Designing a minibinder against carboxymethylenebutenolidase

The target is carboxymethylenebutenolidase, a hydrolase from Pseudomonadota bacteria.

Target sequence: MAQGSMISLTAADGHTLGAYKALPSGTPKGGIVILQEIFGVNTHVQHVCDEYAADGYVAVAPALFDRVEKNLILGYTDFTHAREVVAQLTEAMLVADMQAAINACAPARFVVPIGYCYGGAMAYLAGCKCTGVAGAVDYYGTRTIAFSETMSPTVPVMYHFGAKDQSISMAGITKIKTAHPSGTFYIYDDADHGFSCDERPQFFNAGATKLAKERTLKFLVDVMQ

Starting binder, 89 residues: MEKKDYPEDKEQAKKLYEIISNPEKYEIYYLDYDEEMGMSYAIVYDKKKKKYVAIAHYDDDEIDEDDPFAGAFESEDLELVKQKMASYI

Co-folded model of the target and the binder:
């Protein structure tokens, strides 16, 4: 039995998008917005939502690609199609759709975006531009480097990076630290990009995933006070 | 290769293209440019190494013409190189 289901959201500009929403068994501790990689709201993203619901949170994953293609799910090598979709997504569209997902966590009082890869950078963006955000968590967000050159978060952000991730250099991490010196950074010595995705065994790192999740859960308690 | 405008006014992007366009050394499988990131993306087959190479290159970094792809991910398995390219997106 699935813990969550697809719902429909309406962004402030009138755009409708899908989202996967999972509910905890009791009173929610808070709300989590799960921000997709470049592959859509796939089985991995849905499982992440279900796990946060099992931890006691309302979890909502907005289908960010619905602006371009409704219900798009891509395979893990379909980067060219993903690139074409990403190129059509403006900052305004992304902020509006993430805000709709944040609002969908109501009546949870505190909401934290948590994102992976592309979605890691979206969590950073939400921490800069969305309202009703108590903090954000950025897992290996390459685009965070680019955002950090022009914007800084207004909320606490926790970052999880792999030391083997060549798309996010130490110079790039330094740029993020310059933009957000109060951020909390964790770098995992033996982890690569996508280390928390167990559907990609070449990159999955169980130890780093477990430790990052423990740190994230503590962060959620701290910011949802 | 010809699906998207590749910048002619970005010195390092132009140098990258000139290097990978040598058909005696490389075969281009993917070429793209992200204006927001200032980054060139390419997958080439290196005919000498007999490996595919995933390239992501910032406009702000100079290309080392003696070792232009130093540190780039490479593999005989194109599907693995495609997965690595996805990490740059």
């Amino acid at each position: 039995m699935a813990q969550g289901s697809m719902i429909s959201l309406t962004a402030a500009d009138g755009h409708t998008l899908g989202a996967y929403k999972a509910l905890p068994s009791g009173t929610p501790k808070g709300g989590i917005v799960i921000l997709q990689e470049i592959f859509g709201v796939n089985t991995h993203v849905q499982h992440v939502c279900d796990e946060y619901a099992a931890d006691g949170y309302v979890a909502v994953a907005p289908a960010l690609f619905d602006r371009v293609e409704k219900n798009l799910i891509l395979g893990y090598t379909d980067f060219t199609h993903a690139r074409e979709v990403v190129a059509q997504l403006t900052e305004a569209m992304l902020v509006a759709d993430m805000q709709a997902a944040i609002n969908a966590c109501a009546p949870a009082r505190f909401v934290v975006p948590i994102g992976y890869c592309y979605g890691g950078a979206m969590a950073y963006l939400a921490g800069c531009k969305c309202t009703g955000v108590a903090g954000a968590v950025d897992y290996y967000g390459t685009r965070t480097i680019a955002f950090s050159e022009t914007m800084s978060p207004t909320v606490p952000v926790m970052y999880h990076f792999g030391a083997k991730d060549q798309s996010i250099s130490m110079a790039g991490i330094t740029k993020i630290k310059t933009a957000h010196p109060s951020g909390t950074f964790y770098i995992y010595d033996d982890a690569d990009h996508g280390f928390s995705c167990d559907e990609r065994p070449q990159f999955f790192n169980a130890g780093a995933t477990k430790l990052a999740k423990e740190r994230t859960l503590k962060f959620l308690v701290d910011v949802m006070q | 290769m010809e699906k998207k405008d590749y910048p002619e006014d970005k010195e390092q992007a132009k140098k990258l293209y000139e290097i990978i366009s040598n058909p005696e050394k490389y075969e281009i499988y993917y070429l793209d440019y992200d204006e927001e990131m200032g980054m060139s993306y390419a997958i080439v087959y290196d005919k000498k190494k007999k490996k595919y190479v995933a390239i992501a290159h910032y406009d702000d970094d100079e290309i080392d013409e003696d070792d232009p792809f130093a540190g780039a991910f490479e593999s005989e398995d194109l599907e693995l190189v495609k997965q690595k390219m996805a990490s740059y997106i």

The target's site combines aromatic residues (Phe39, Phe79, Phe203), two arginines on helices (Arg83, Arg143) and polar loops bearing Gln166, Ser167 and Asp192. Every structure here is predicted and every binding outcome is computed from those structures, not measured. Each design edits the reference, meaning the best binder so far.

Q: Is binding better after leucine 80 to asparagine, methionine 85 to phenylalanine, alanine 86 to tryptophan and serine 87 to tyrosine, or not?

A: Not. It's predicted to be worse. In the binder's second helix, Trp86 trades target Phe39 for Ile38, Cys117 and His193, while Tyr87 shifts from His193 to Ser167. Asn80 only grazes target Gln202, and Phe85 stays against Phe79. Three larger side chains may crowd the site.

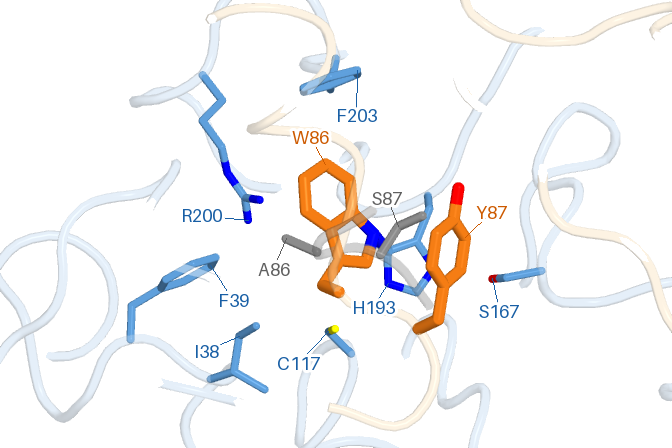
Alanine 86 to tryptophan and serine 87 to tyrosine near target Phe39 and His193, with old side chains gray, new ones orange and target residues blue. Here and below, any dashes link polar atoms that lie close in one sampled model; only those that persist from model to model count as bonds in the text.

Q: Could you estimate whether glutamate 79 to aspartate strengthens, weakens or preserves binding?

A: Strengthens, by this estimate, and this design becomes the reference. The shorter acid, on the second helix, settles against target Thr77, which glutamate only brushed. Binder Tyr58 also gains a hydrogen bond to the target's Ser167 backbone.

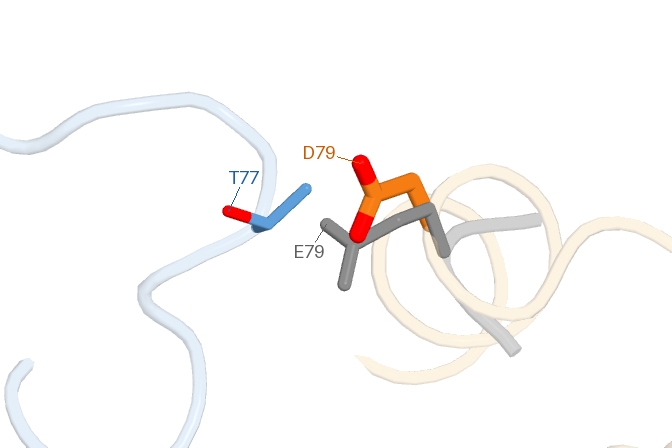
Glutamate 79 to aspartate beside target Thr77.

Q: Do alanine 56 to isoleucine, phenylalanine 73 to arginine, leucine 80 to glutamate and methionine 85 to phenylalanine damage the interface?

A: No, predicted binding likely holds, and the reference stays. On the binder's strands, Ile56 reaches target Ser167 and Arg73 forms a salt bridge with Asp192. Glu80 largely gives up target Gln202, while Phe85 keeps Phe79. Gains and losses may cancel.

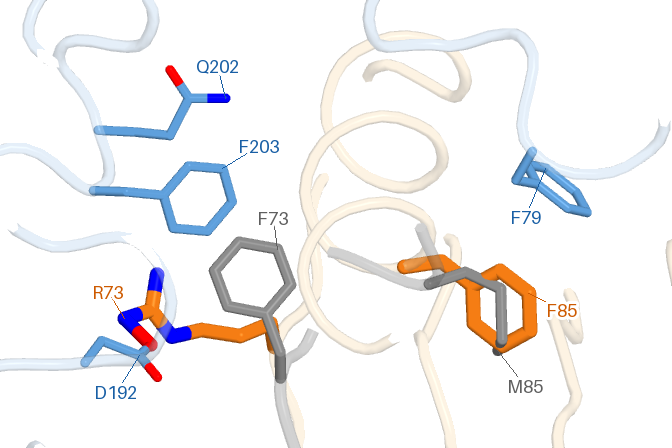
Phenylalanine 73 to arginine and methionine 85 to phenylalanine, with target Asp192 and Phe79.

Q: Would you expect isoleucine 55 to alanine, glycine 71 to asparagine, aspartate 79 to glutamate and methionine 85 to alanine to loosen the binder's hold?

A: No, they are predicted to tighten it, and all four enter the new reference. Loop residue Asn71 makes a backbone hydrogen bond to target Gln166, previously just grazed, and binder Tyr41 gains one to target Arg83. Ala85 still meets target Phe79, the restored glutamate keeps Thr77, and position 55 remains without steady contact. This comparison cannot divide the credit.

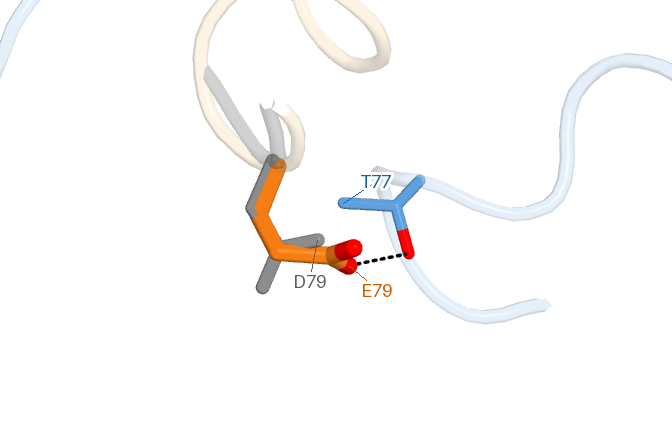
Aspartate 79 to glutamate beside target Thr77.

Q: Is binding better after aspartate 34 to valine, glutamate 36 to leucine, tyrosine 58 to alanine and leucine 80 to lysine, or not?

A: Not. It's predicted to be far worse, and the binder cannot be placed reliably. The edits remove acids that paired with target Arg83 and Arg143, a hydrogen bond to Ser167, and a leucine lying against Gln202 and Phe203. Lost charge pairing is a plausible cause.

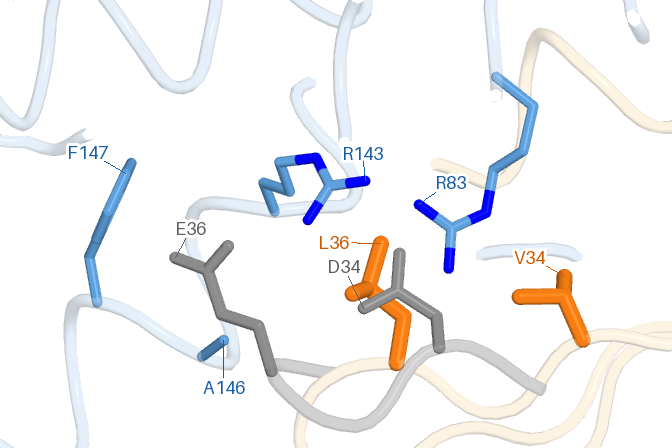
Aspartate 34 to valine and glutamate 36 to leucine, laid onto the earlier design's pose near target Arg83 and Arg143.

Q: What is your best estimate of how methionine 37 to leucine affects binding?

A: It preserves it, by this estimate, and the reference stays. Both hydrophobic side chains rest against target Thr142 and Arg143, so this loop position seems to accept either.

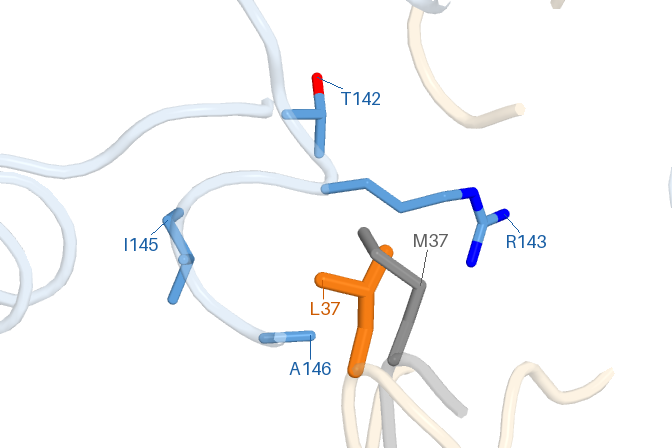
Methionine 37 to leucine by target Thr142 and Arg143.

Q: Can you tell me whether alanine 85 to methionine damages the interface?

A: Yes, predicted binding likely suffers. Either residue meets target Phe79, but with methionine the binder loses hydrogen bonds to target Arg83 and Thr142, and its Glu79 leaves target Thr77. Despite a new bond to target His193, this suggests that alanine lets the helix seat better.

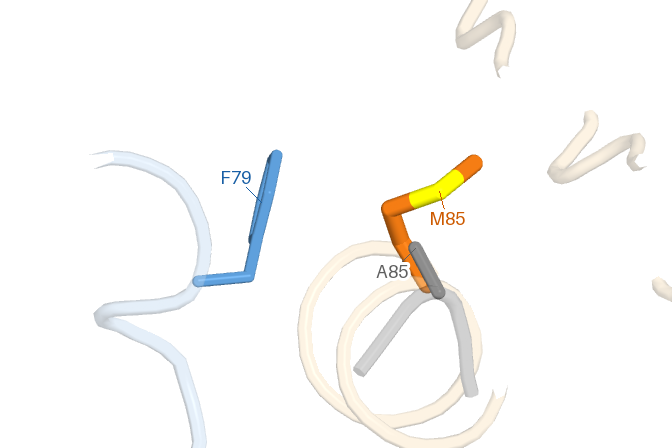
Alanine 85 to methionine against target Phe79.

Q: Would you expect tyrosine 33 to isoleucine, tyrosine 41 to leucine, alanine 72 to arginine and glutamine 83 to glycine to loosen the hold?

A: No, the predicted hold is about the same, so the reference stays. Ile33 keeps the backbone hydrogen bond to target Arg83, which needs no particular side chain. Leu41 trades its bond to that arginine for contact with target Phe79. Gly83 leaves target Tyr76 and Phe203 but bonds through the backbone to Arg200, and Arg72, like alanine, only skims target Gln166.

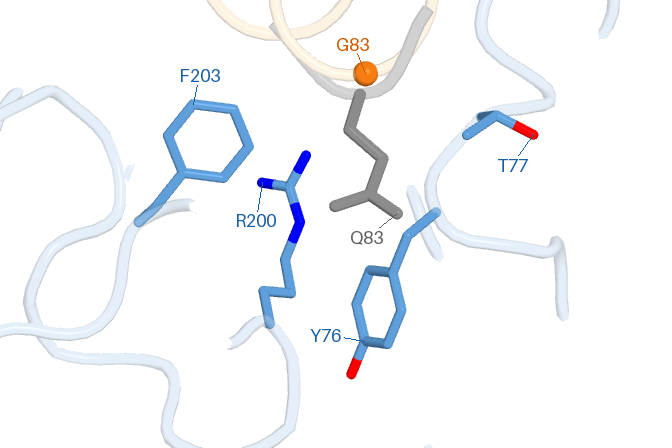
Glutamine 83 to glycine among target Tyr76, Arg200 and Phe203.

Q: Is binding better after alanine 72 to isoleucine, or not?

A: Not. It's computed to be worse. This loop residue goes from skimming target Gln166 to making a backbone hydrogen bond with it, so the contacts don't explain the decline.

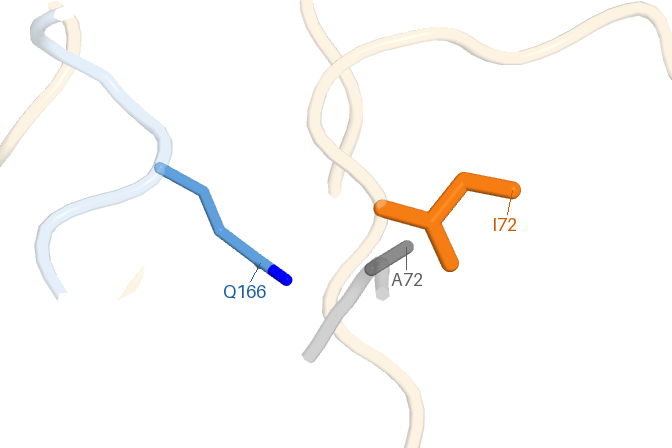
Alanine 72 to isoleucine near target Gln166.

Q: Would you estimate that aspartate 32 to tryptophan, aspartate 34 to glutamate, glutamate 79 to arginine and leucine 80 to glycine strengthen, weaken or preserve binding?

A: Weaken, by this estimate. Both first-strand salt bridges to target Arg83 disappear: Trp32 simply leans on it and Phe79, and Glu34 pairs only with Arg143. Binder Arg79 drifts from target Thr77, and Gly80 swaps side-chain contact with Gln202 and Phe203 for a backbone bond to Gln202. Any of these could contribute.

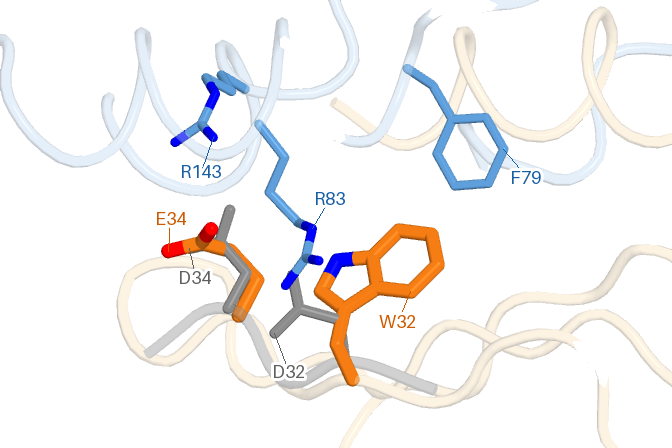
Aspartate 34 to glutamate and aspartate 32 to tryptophan, with target Phe79, Arg83 and Arg143.

Q: Does glutamate 8 to leucine damage the interface?

A: No, predicted binding likely holds. Neither residue at this loop position steadily touches the target, and the reference stays.

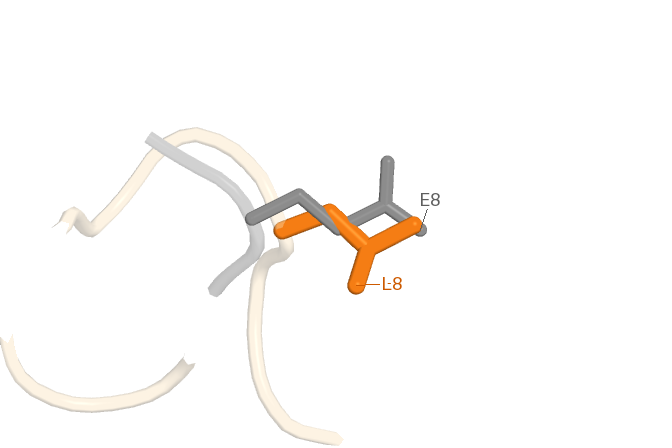
Glutamate 8 to leucine, with no target residue close enough to draw.

Q: Would you expect aspartate 5 to asparagine to loosen the hold?

A: No, the modelled hold is essentially unchanged. This loop charge also has no steady target partner, and the edit is not kept.

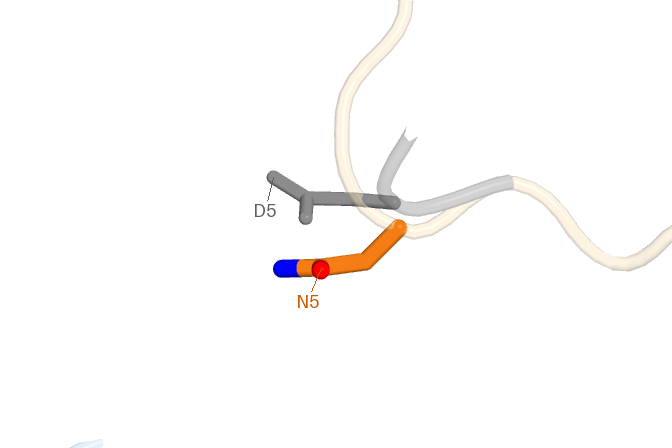
Aspartate 5 to asparagine, with no target residue near enough to show.

Q: Is binding better after isoleucine 89 to leucine, or not?

A: Not. It's predicted to be worse. The binder's last residue keeps target Ile38, Phe79, Arg83 and Arg143, but exchanges Val86 for Ala82. Binder Asp34 loses its salt bridge to target Arg83, and binder Tyr30 leaves target Thr80. Branching apparently matters in this hydrophobic pocket.

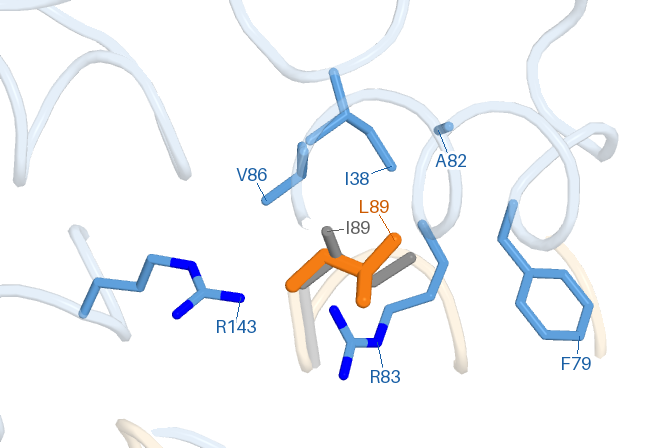
Isoleucine 89 to leucine among target Ile38, Phe79, Ala82, Arg83 and Val86.

Q: What is your estimate for binding after aspartate 32 to lysine, aspartate 61 to asparagine, asparagine 71 to arginine and glutamate 79 to methionine?

A: It weakens, by this estimate. Lys32 puts a positive charge against target Arg83 where a salt bridge stood, the likeliest cause. Arg71 and Met79 keep their contacts with target Gln166 and Thr77, and position 61 has no steady partner either way.

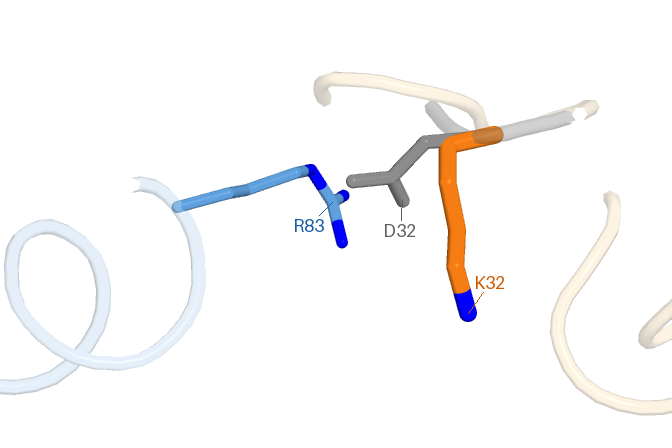
Aspartate 32 to lysine beside target Arg83.

Q: Could you tell me whether aspartate 34 to tryptophan damages the interface?

A: Yes, predicted binding likely suffers. The ring lies against target Phe79 and Arg83 but cannot replace salt bridges to both arginines. Binder Glu36 switches from target Arg143 to Arg83, and binder Tyr41 and Tyr58 lose their hydrogen bonds. A compact acid seems to organize this region.

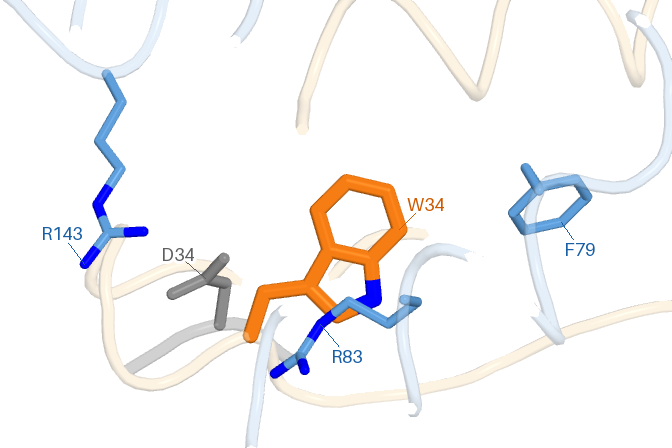
Aspartate 34 to tryptophan, with target Phe79, Arg83 and Arg143.

Q: Would you expect tyrosine 33 to phenylalanine, methionine 37 to glutamine, lysine 82 to arginine and lysine 84 to leucine to loosen the hold?

A: Yes, it is predicted to loosen greatly. Leu84 keeps target Phe203 but forfeits the salt bridge to Asp192, and Arg82 withdraws from target Thr77 and Phe79. Phe33 loses the backbone bond to target Arg83, and Gln37 loses target Thr142. The blame cannot be pinned on one edit.

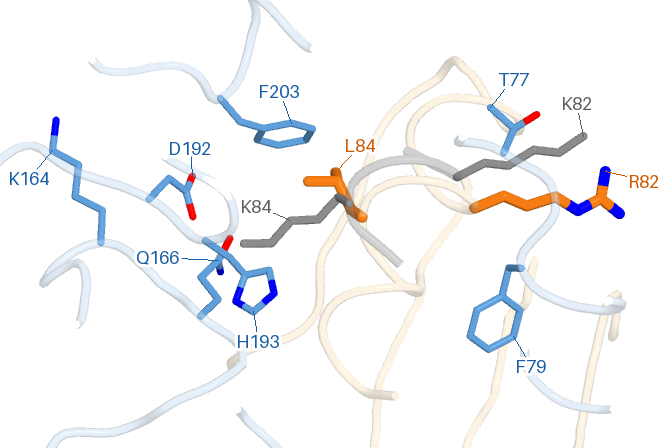
Lysine 84 to leucine and lysine 82 to arginine, with target Thr77, Phe79, Asp192 and Phe203.

The best design overall is the fourth, predicted to bind better than the start. It differs by isoleucine 55 to alanine, glycine 71 to asparagine and methionine 85 to alanine.

Final sequence: MEKKDYPEDKEQAKKLYEIISNPEKYEIYYLDYDEEMGMSYAIVYDKKKKKYVAAAHYDDDEIDEDDPFANAFESEDLELVKQKAASYI

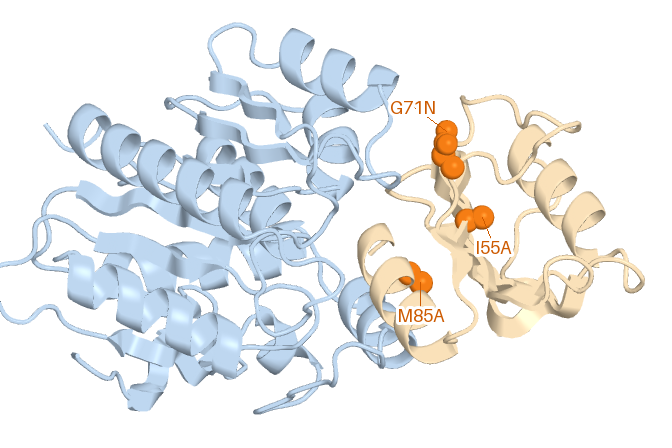
The final complex, with the target pale blue, the binder pale orange and side chains that differ from the start as orange spheres.

The predictions favor acids at binder positions 32, 34 and 36, facing target Arg83 and Arg143, with the clearest evidence for Asp34. They favor small Ala85 against target Phe79, Ile89 in the pocket by target Ile38 and Val86, and methionine or leucine at binder position 37. Binder Tyr58, Lys82, Lys84, Ala86 and Ser87 also look worth keeping, though they were changed only in groups. The predictions argue against stripping the acids, setting a positive charge against target Arg83, adding bulk at the end of the second helix, or placing isoleucine at binder position 72.